Interface mutations in a nanobody designed against a bacterial immunity protein

Target, a bacterial immunity protein: MSTIKDIILNESVADVLTALIPGSSYPRIDRMYVDYKFEVIKSGELQRTFEKLFADGVFATDNNGHPIKGPKWVAPGFVTSKKYGPAS

Starting nanobody (VHH): EVQLVESGGGLVQPGGSLRLSCAASGFTLLLSYMSWVRQAPGKGLEWIGRIFMGYPPDYNPSLKSLVTISRDNSKNTLYLQMNSLRAEDTATYYCARALSSDEDAFDIWGQGTTVTVSS

A model of the two together, with the target as the first chain:
Amino acid sequence: MSTIKDIILNESVADVLTALIPGSSYPRIDRMYVDYKFEVIKSGELQRTFEKLFADGVFATDNNGHPIKGPKWVAPGFVTSKKYGPAS
Amino acid sequence: EVQLVESGGGLVQPGGSLRLSCAASGFTLLLSYMSWVRQAPGKGLEWIGRIFMGYPPDYNPSLKSLVTISRDNSKNTLYLQMNSLRAEDTATYYCARALSSDEDAFDIWGQGTTVTVSS
């Protein structure tokens, strides 16, 4: 079982998006939820959480419309505690 | 309260161009997967393309040279530009919101706007 699969299964949607979007992209994380935890997609939770993170200032958009770290961005606890080891 | 309203359909000559609009309310278009889909009379649904945030739109390969999807974020409005129209482009055109990149996950549809290509 991959480290990414464990993160998707065990961490909150908000924490996953906050941690992984800067080094990847929302569409790639969307695909991981489709593959590993489809109920998050089906319920609309992924999309609602994504919108809330923008509203809260965790993310902003750059000039090209891509998500970037916003002024309120903070690394989630599972990253800072290295729960899944050093960041890859 | 979530709503999509298409407009701009009508009668157009073969070879002509037309721009359709899709006004959204109750949610932010920028942050959603948005698609255009059409249905010719007596036919099934045909996906045209999709736009999400600042990423390049994805298009149905058979239509890519004829259509352009764009969005005006200040008006929360999606557009479909169609060029070099032919009789087979006669259809009802819908905008739709998806919960993900999965094409089977459309949760909100507009009422549609009808385009008729005829001399």
């Amino acid at each position: 079982m991959s480290t990414i699969k464990d993160i998707i299964l065990n961490e909150s949607v908000a924490d996953v998006l906050t941690a992984l979007i800067p080094g990847s992209s929302y569409p790639r994380i969307d695909r991981m939820y489709v593959d590993y935890k489809f109920e998050v997609i089906k319920s609309g939770e992924l999309q609602r959480t994504f919108e809330k993170l923008f509203a809260d200032g965790v993310f902003a958009t750059d000039n090209n419309g891509h998500p970037i770290k916003g002024p309120k961005w903070v690394a989630p606890g599972f990253v800072t505690s290295k729960k899944y080891g050093p960041a890859s | 309260e979530v709503q999509l309203v298409e407009s701009g359909g009508g009668l157009v000559q073969p070879g002509g161009s037309l721009r359709l609009s899709c006004a959204a309310s109750g949610f932010t278009l920028l942050l959603s997967y948005m698609s255009w889909v059409r249905q010719a009379p007596g036919k099934g649904l045909e996906w045209i393309g999709r736009i999400f945030m600042g990423y390049p739109p994805d298009y149905n390969p058979s239509l890519k040279s004829l259509v352009t999807i764009s969005r005006d974020n200040s008006k929360n409005t999606l557009y479909l530009q169609m060029n070099s129209l032919r009789a087979e482009d006669t259809a009802t055109y819908y905008c739709a919101r998806a919960l993900s990149s999965d094409e089977d996950a459309f949760d909100i549809w507009g009422q549609g706007t009808t385009v008729t290509v005829s001399s």

The site combines a helical surface of the target, including Y26, P27, D30, I41, Q47, F50, E51 and F54, with a strand bearing G65, H66 and P67. In the starting binder, CDR1 lies against the helices, CDR2 bridges helices and strand, and CDR3 reaches target D30 and I41. Residues are numbered sequentially along each chain, not by an antibody scheme. All structures and changes in binding described here are computed, not measured. Each candidate is made from, and compared with, the best design so far, called the incumbent.

The first candidate combines Y33F in CDR1 with S100D in CDR3. Binder Y33 rests against target Y26, and binder S100 against target I41. This candidate is predicted to bind more weakly than the starting design, which remains the incumbent. It cannot be placed reliably on the target, so contacts offer no explanation, and the effects of the two mutations cannot be separated.

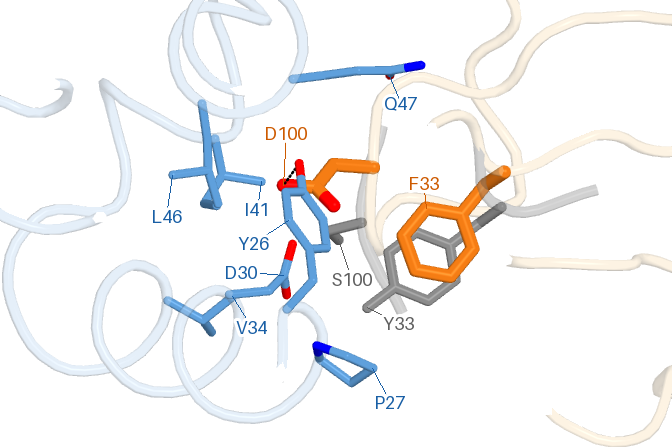
Y33F and S100D, with old side chains in gray, new ones in orange, and target residues, including Y26, D30 and I41, in blue. Each close-up shows one of several predicted models, with close polar atoms joined by dashes; some don't hold up in repeat predictions, and the text doesn't count them.

S101G removes the side chain of a CDR3 serine whose backbone hydrogen-bonds to target D30. The mutation greatly strengthens the predicted interaction and is carried forward. The backbone bond persists, while binder S100 gains its own hydrogen bond to D30 and binder E103 meets target F38. Glycine allows backbone conformations that other residues disfavor, and it probably lets the loop settle more closely on the helix.

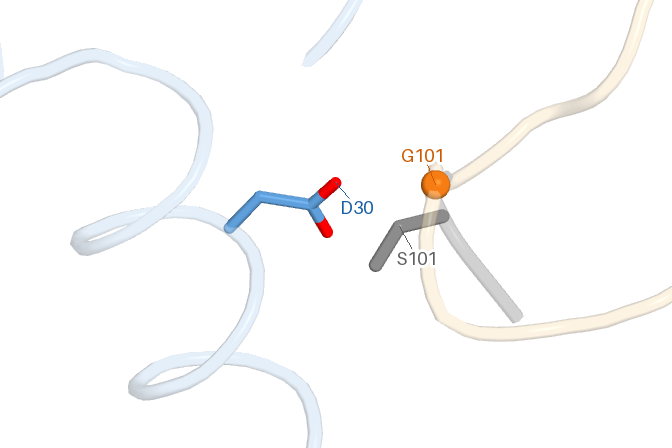
S101G beside target D30.

L30R replaces a CDR1 leucine that only grazes target T61. The modelled interface is better than the incumbent's, and the mutation is kept. The arginine hydrogen-bonds to T61, suggesting that a long polar side chain suits this hydroxyl-bearing neighbor better than a hydrocarbon does.

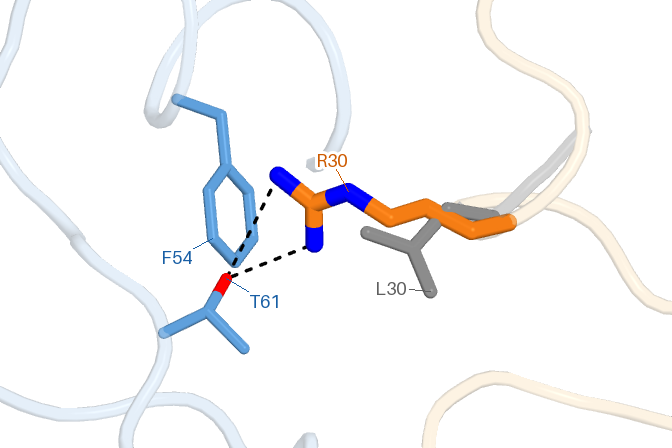
L30R with target F54 and T61.

G101S returns serine to the CDR3 position where glycine bonds through its backbone to target D30. This candidate is expected to bind more weakly than the incumbent, so glycine stays. Serine keeps the backbone bond and adds a side-chain bond to D30, but binder S100 loses its bond to that residue and binder E103 loses a contact with target V34. One extra hydrogen bond apparently does not repay a poorer fit along the rest of the loop.

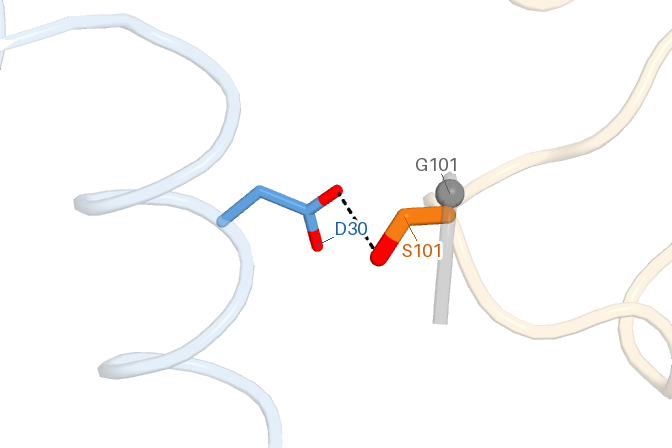
G101S beside target D30.

G54N adds a side chain in CDR2, where glycine forms a backbone-to-backbone hydrogen bond with target G65. It greatly weakens the computed interaction and is dropped. The asparagine lies against target N64 and G65 and bonds to the N64 backbone, but the main-chain pairing disappears. That pairing probably depends on the close approach or backbone geometry that glycine permits.

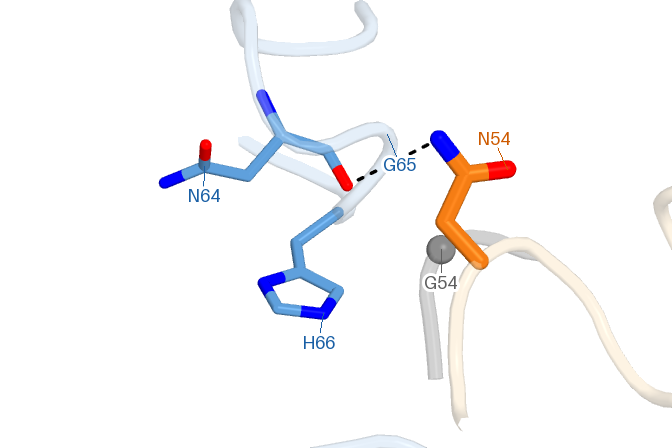
G54N with target N64, G65 and H66.

D102H replaces a CDR3 aspartate that forms a salt bridge with target R31. The predicted interface improves, and this candidate becomes the incumbent. Histidine hydrogen-bonds to the backbone of target P27 and lies against target D30 and R31. These contacts seem to outweigh the salt bridge, and removing a negative charge near D30 may also help.

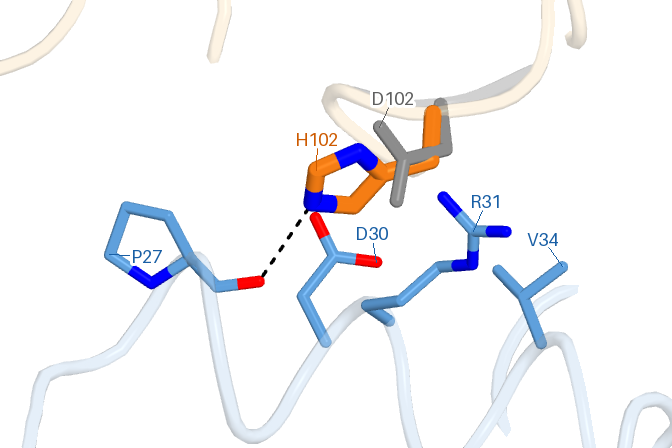
D102H among target P27, D30, R31 and V34.

The next candidate pairs P57I in CDR2 with E103I in CDR3. Binder P57 has no persistent contact with the target, while binder E103 touches target V34. The pair is predicted to bind more strongly than the incumbent, and both mutations are retained. I103 sits against target F38, whereas I57 still has no stable partner. Nearby, the backbone of binder G54 bonds to target H66, and binder Y55 reaches target S25. A hydrophobic residue plausibly suits F38, and replacing proline may let CDR2 adjust, but neither mutation can be credited alone.

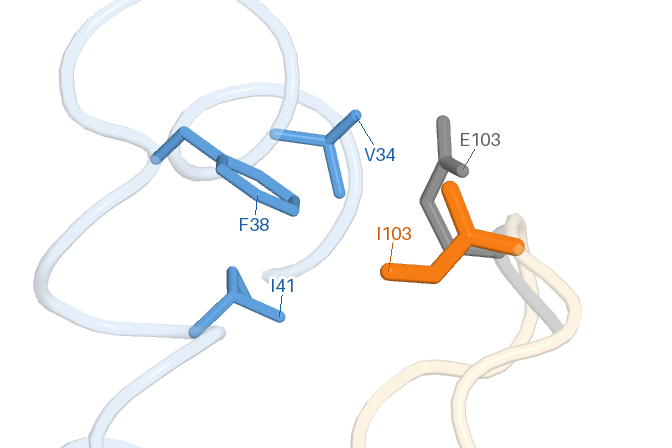
E103I with target V34, F38 and I41.

F52Y adds a hydroxyl to a CDR2 ring nestled among target Y26, P27 and F50. The mutation sharply weakens the modelled interaction and is not kept. Tyrosine retains Y26 and P27 but loses F50. Binder L31 also parts from F50, and binder Y55 from target S25. The hydrophobic cluster likely has neither room nor a polar partner for the hydroxyl.

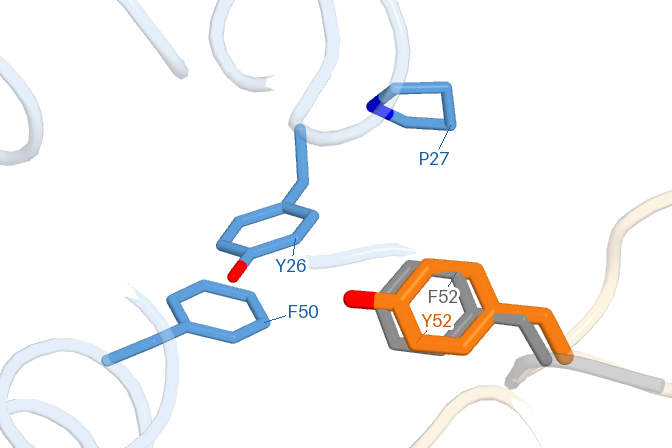
F52Y among target Y26, P27 and F50.

L99F enlarges a CDR3 leucine that leans on target K42. The computed interface is about as good as that of the incumbent, which stays. Phenylalanine contacts target I41, G44 and Q47 instead, apparently trading one patch for another of similar value.

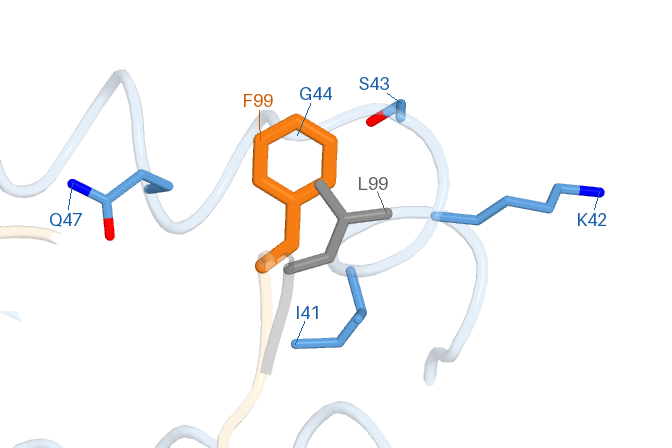
L99F with target I41, K42, G44 and Q47.

R97N shortens and neutralizes a residue at the base of CDR3 that only brushes target Q47. This candidate is predicted to bind far more weakly than the incumbent and is discarded. No dependable bound arrangement emerges, and so marginal a contact does not explain the loss. Arginine at this position often supports the shape of CDR3 in antibodies, and it may do so here.

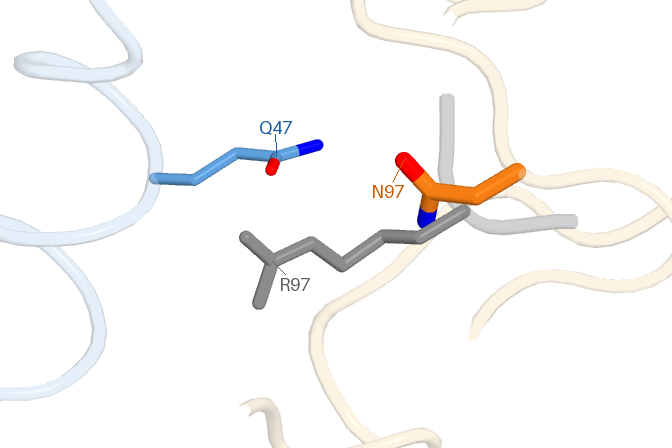
R97N near target Q47.

H102L replaces the CDR3 histidine that bonds to the target P27 backbone and touches target D30 and R31. It leaves the predicted interaction essentially unchanged, and histidine is retained. Leucine lies against target R31 and V34, so nonpolar contact can apparently make up for the missing hydrogen bond.

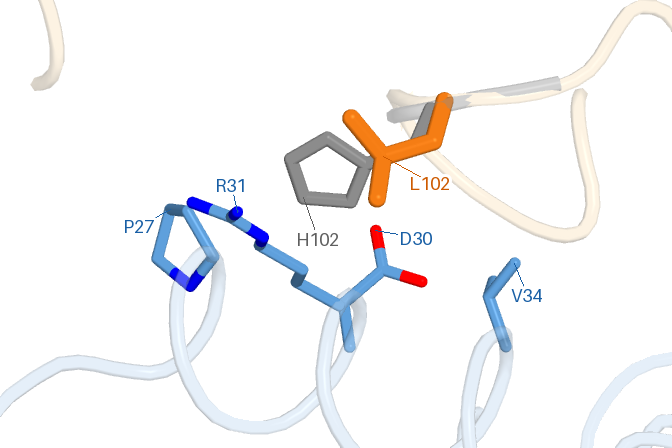
H102L among target P27, D30, R31 and V34.

L31V shortens a CDR1 leucine seated against target F50, E51 and F54. The modelled interface is worse than the incumbent's, so leucine stays. Valine touches the same three residues, and its backbone bonds to target Q47. Elsewhere, however, binder R30, G54 and Y55 lose their respective contacts with target T61, H66 and S25. Seating the shorter, beta-branched side chain may shift the binder away from these partners.

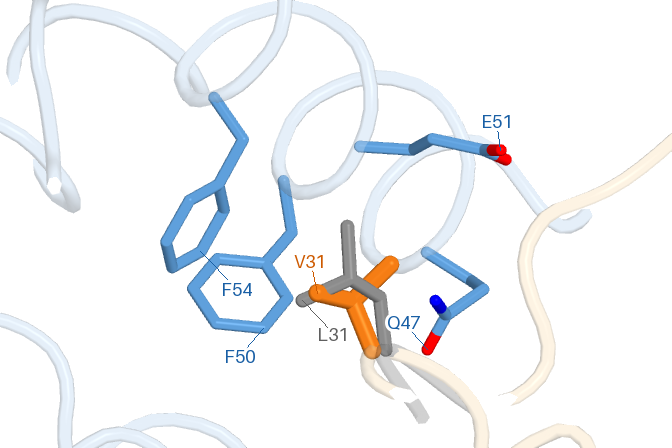
L31V with target Q47, F50, E51 and F54.

P56S changes a CDR2 proline that makes no lasting contact with the target. This candidate is expected to bind about as strongly as the incumbent and is not adopted. Serine likewise finds no regular partner, which suggests that the position contributes little directly.

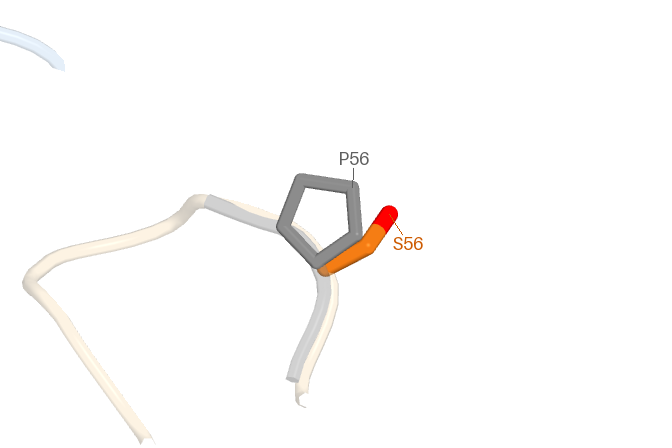
P56S, with no target residue near enough to be drawn.

G54N is now made in the current incumbent, where the glycine backbone bonds to target H66 as well as G65. The mutation weakens the computed interaction and is again rejected. Asparagine exchanges both bonds for one to the target N64 backbone and contact with N64 and G65. Binder M53 also loses target G65, and binder Y55 loses target S25. The results in both backgrounds point to a need for close main-chain pairing with this strand.

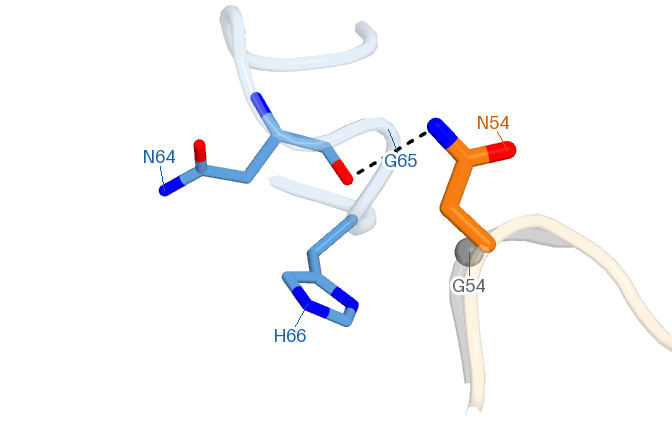
G54N alongside target N64, G65 and H66.

L31I substitutes an isomer for the CDR1 leucine that contacts target F50, E51 and F54. The predicted interface is poorer, and the incumbent stands. Isoleucine keeps E51 and F54 and makes a backbone bond to target Q47, but no longer reaches F50. Taken with L31V, this suggests that branching next to the backbone fits badly here even when size is conserved.

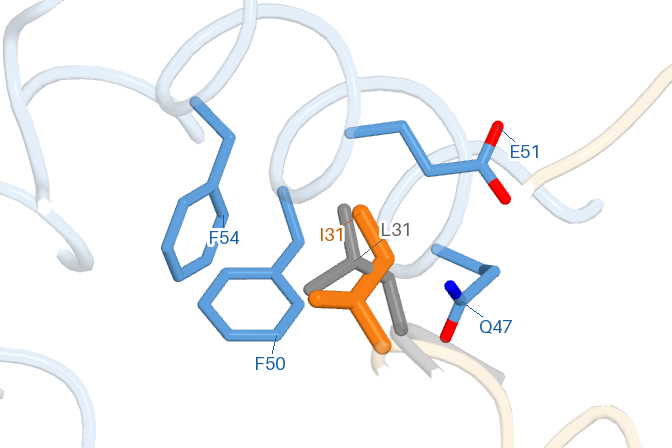
L31I with target Q47, F50, E51 and F54.

H102G removes the CDR3 side chain that lies against target D30 and R31 and bonds to the target P27 backbone. This candidate is predicted to bind more weakly than the incumbent and is set aside. Glycine only skims D30, while binder Y33 loses contact with D30 and binder L99 with target K42. Since leucine matches histidine here and both glycine and aspartate fall short, the position seems to favor a sizeable side chain without negative charge.

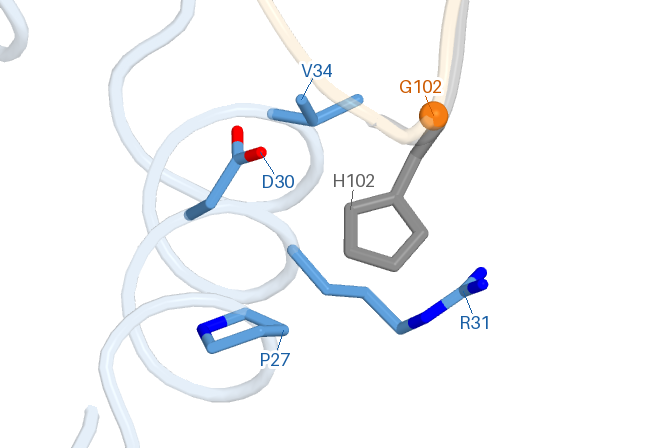
H102G among target P27, D30, R31 and V34.

R30K exchanges the CDR1 arginine that hydrogen-bonds to target T61 for another basic residue. It leaves the modelled interaction much as it was, and arginine stays. Lysine also bonds to T61, consistent with a preference for a long hydrogen-bond donor of either kind.

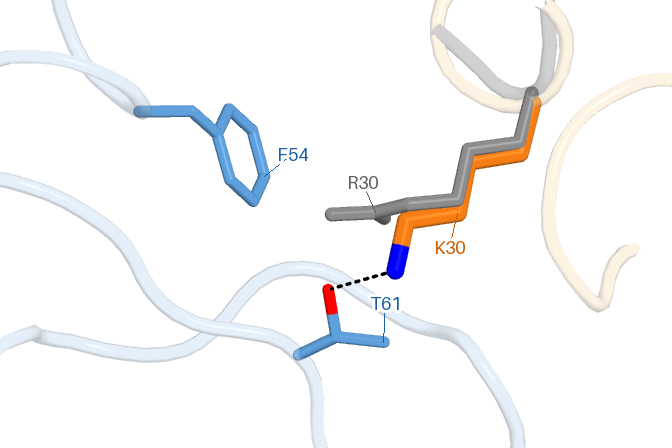
R30K with target F54 and T61.

The best design overall carries L30R, P57I, S101G, D102H and E103I. It is predicted to bind far more strongly than the starting nanobody, and its interface is modelled with confidence.

Final nanobody: EVQLVESGGGLVQPGGSLRLSCAASGFTLRLSYMSWVRQAPGKGLEWIGRIFMGYPIDYNPSLKSLVTISRDNSKNTLYLQMNSLRAEDTATYYCARALSGHIDAFDIWGQGTTVTVSS

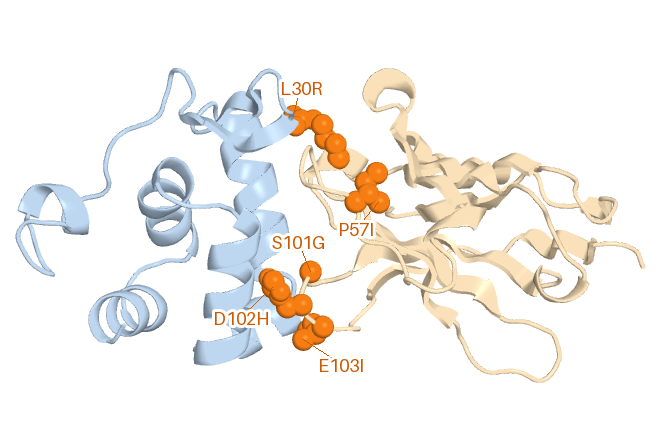
The final complex, with the target in pale blue, the binder in pale orange, and side chains that differ from the start as orange spheres.

The predictions favor a closely fitted hydrophobic center, in which binder L31, F52 and M53 converge on target F50 and also cover target Y26, P27 and F54. Leucine is preferred at binder position 31 and phenylalanine at 52. Beside them, glycine at 54 pairs with the target strand, binder Y55 lies across target P27, H66 and P67, and arginine or lysine at binder position 30 reaches target T61.

A second, polar center surrounds target D30, which accepts hydrogen bonds from binder Y33, S100 and the G101 backbone. In CDR3 the predictions favor glycine at 101, histidine or leucine at 102, and retention of R97 despite its scant contact. Isoleucine at 103, against target F38, is supported only together with P57I. Binder position 99 accepts leucine or phenylalanine, and 56 accepts proline or serine. The changes predicted to weaken binding are beta-branching at 31, a ring hydroxyl at 52, asparagine at 54 or 97, serine at 101, glycine or aspartate at 102, and Y33F combined with S100D.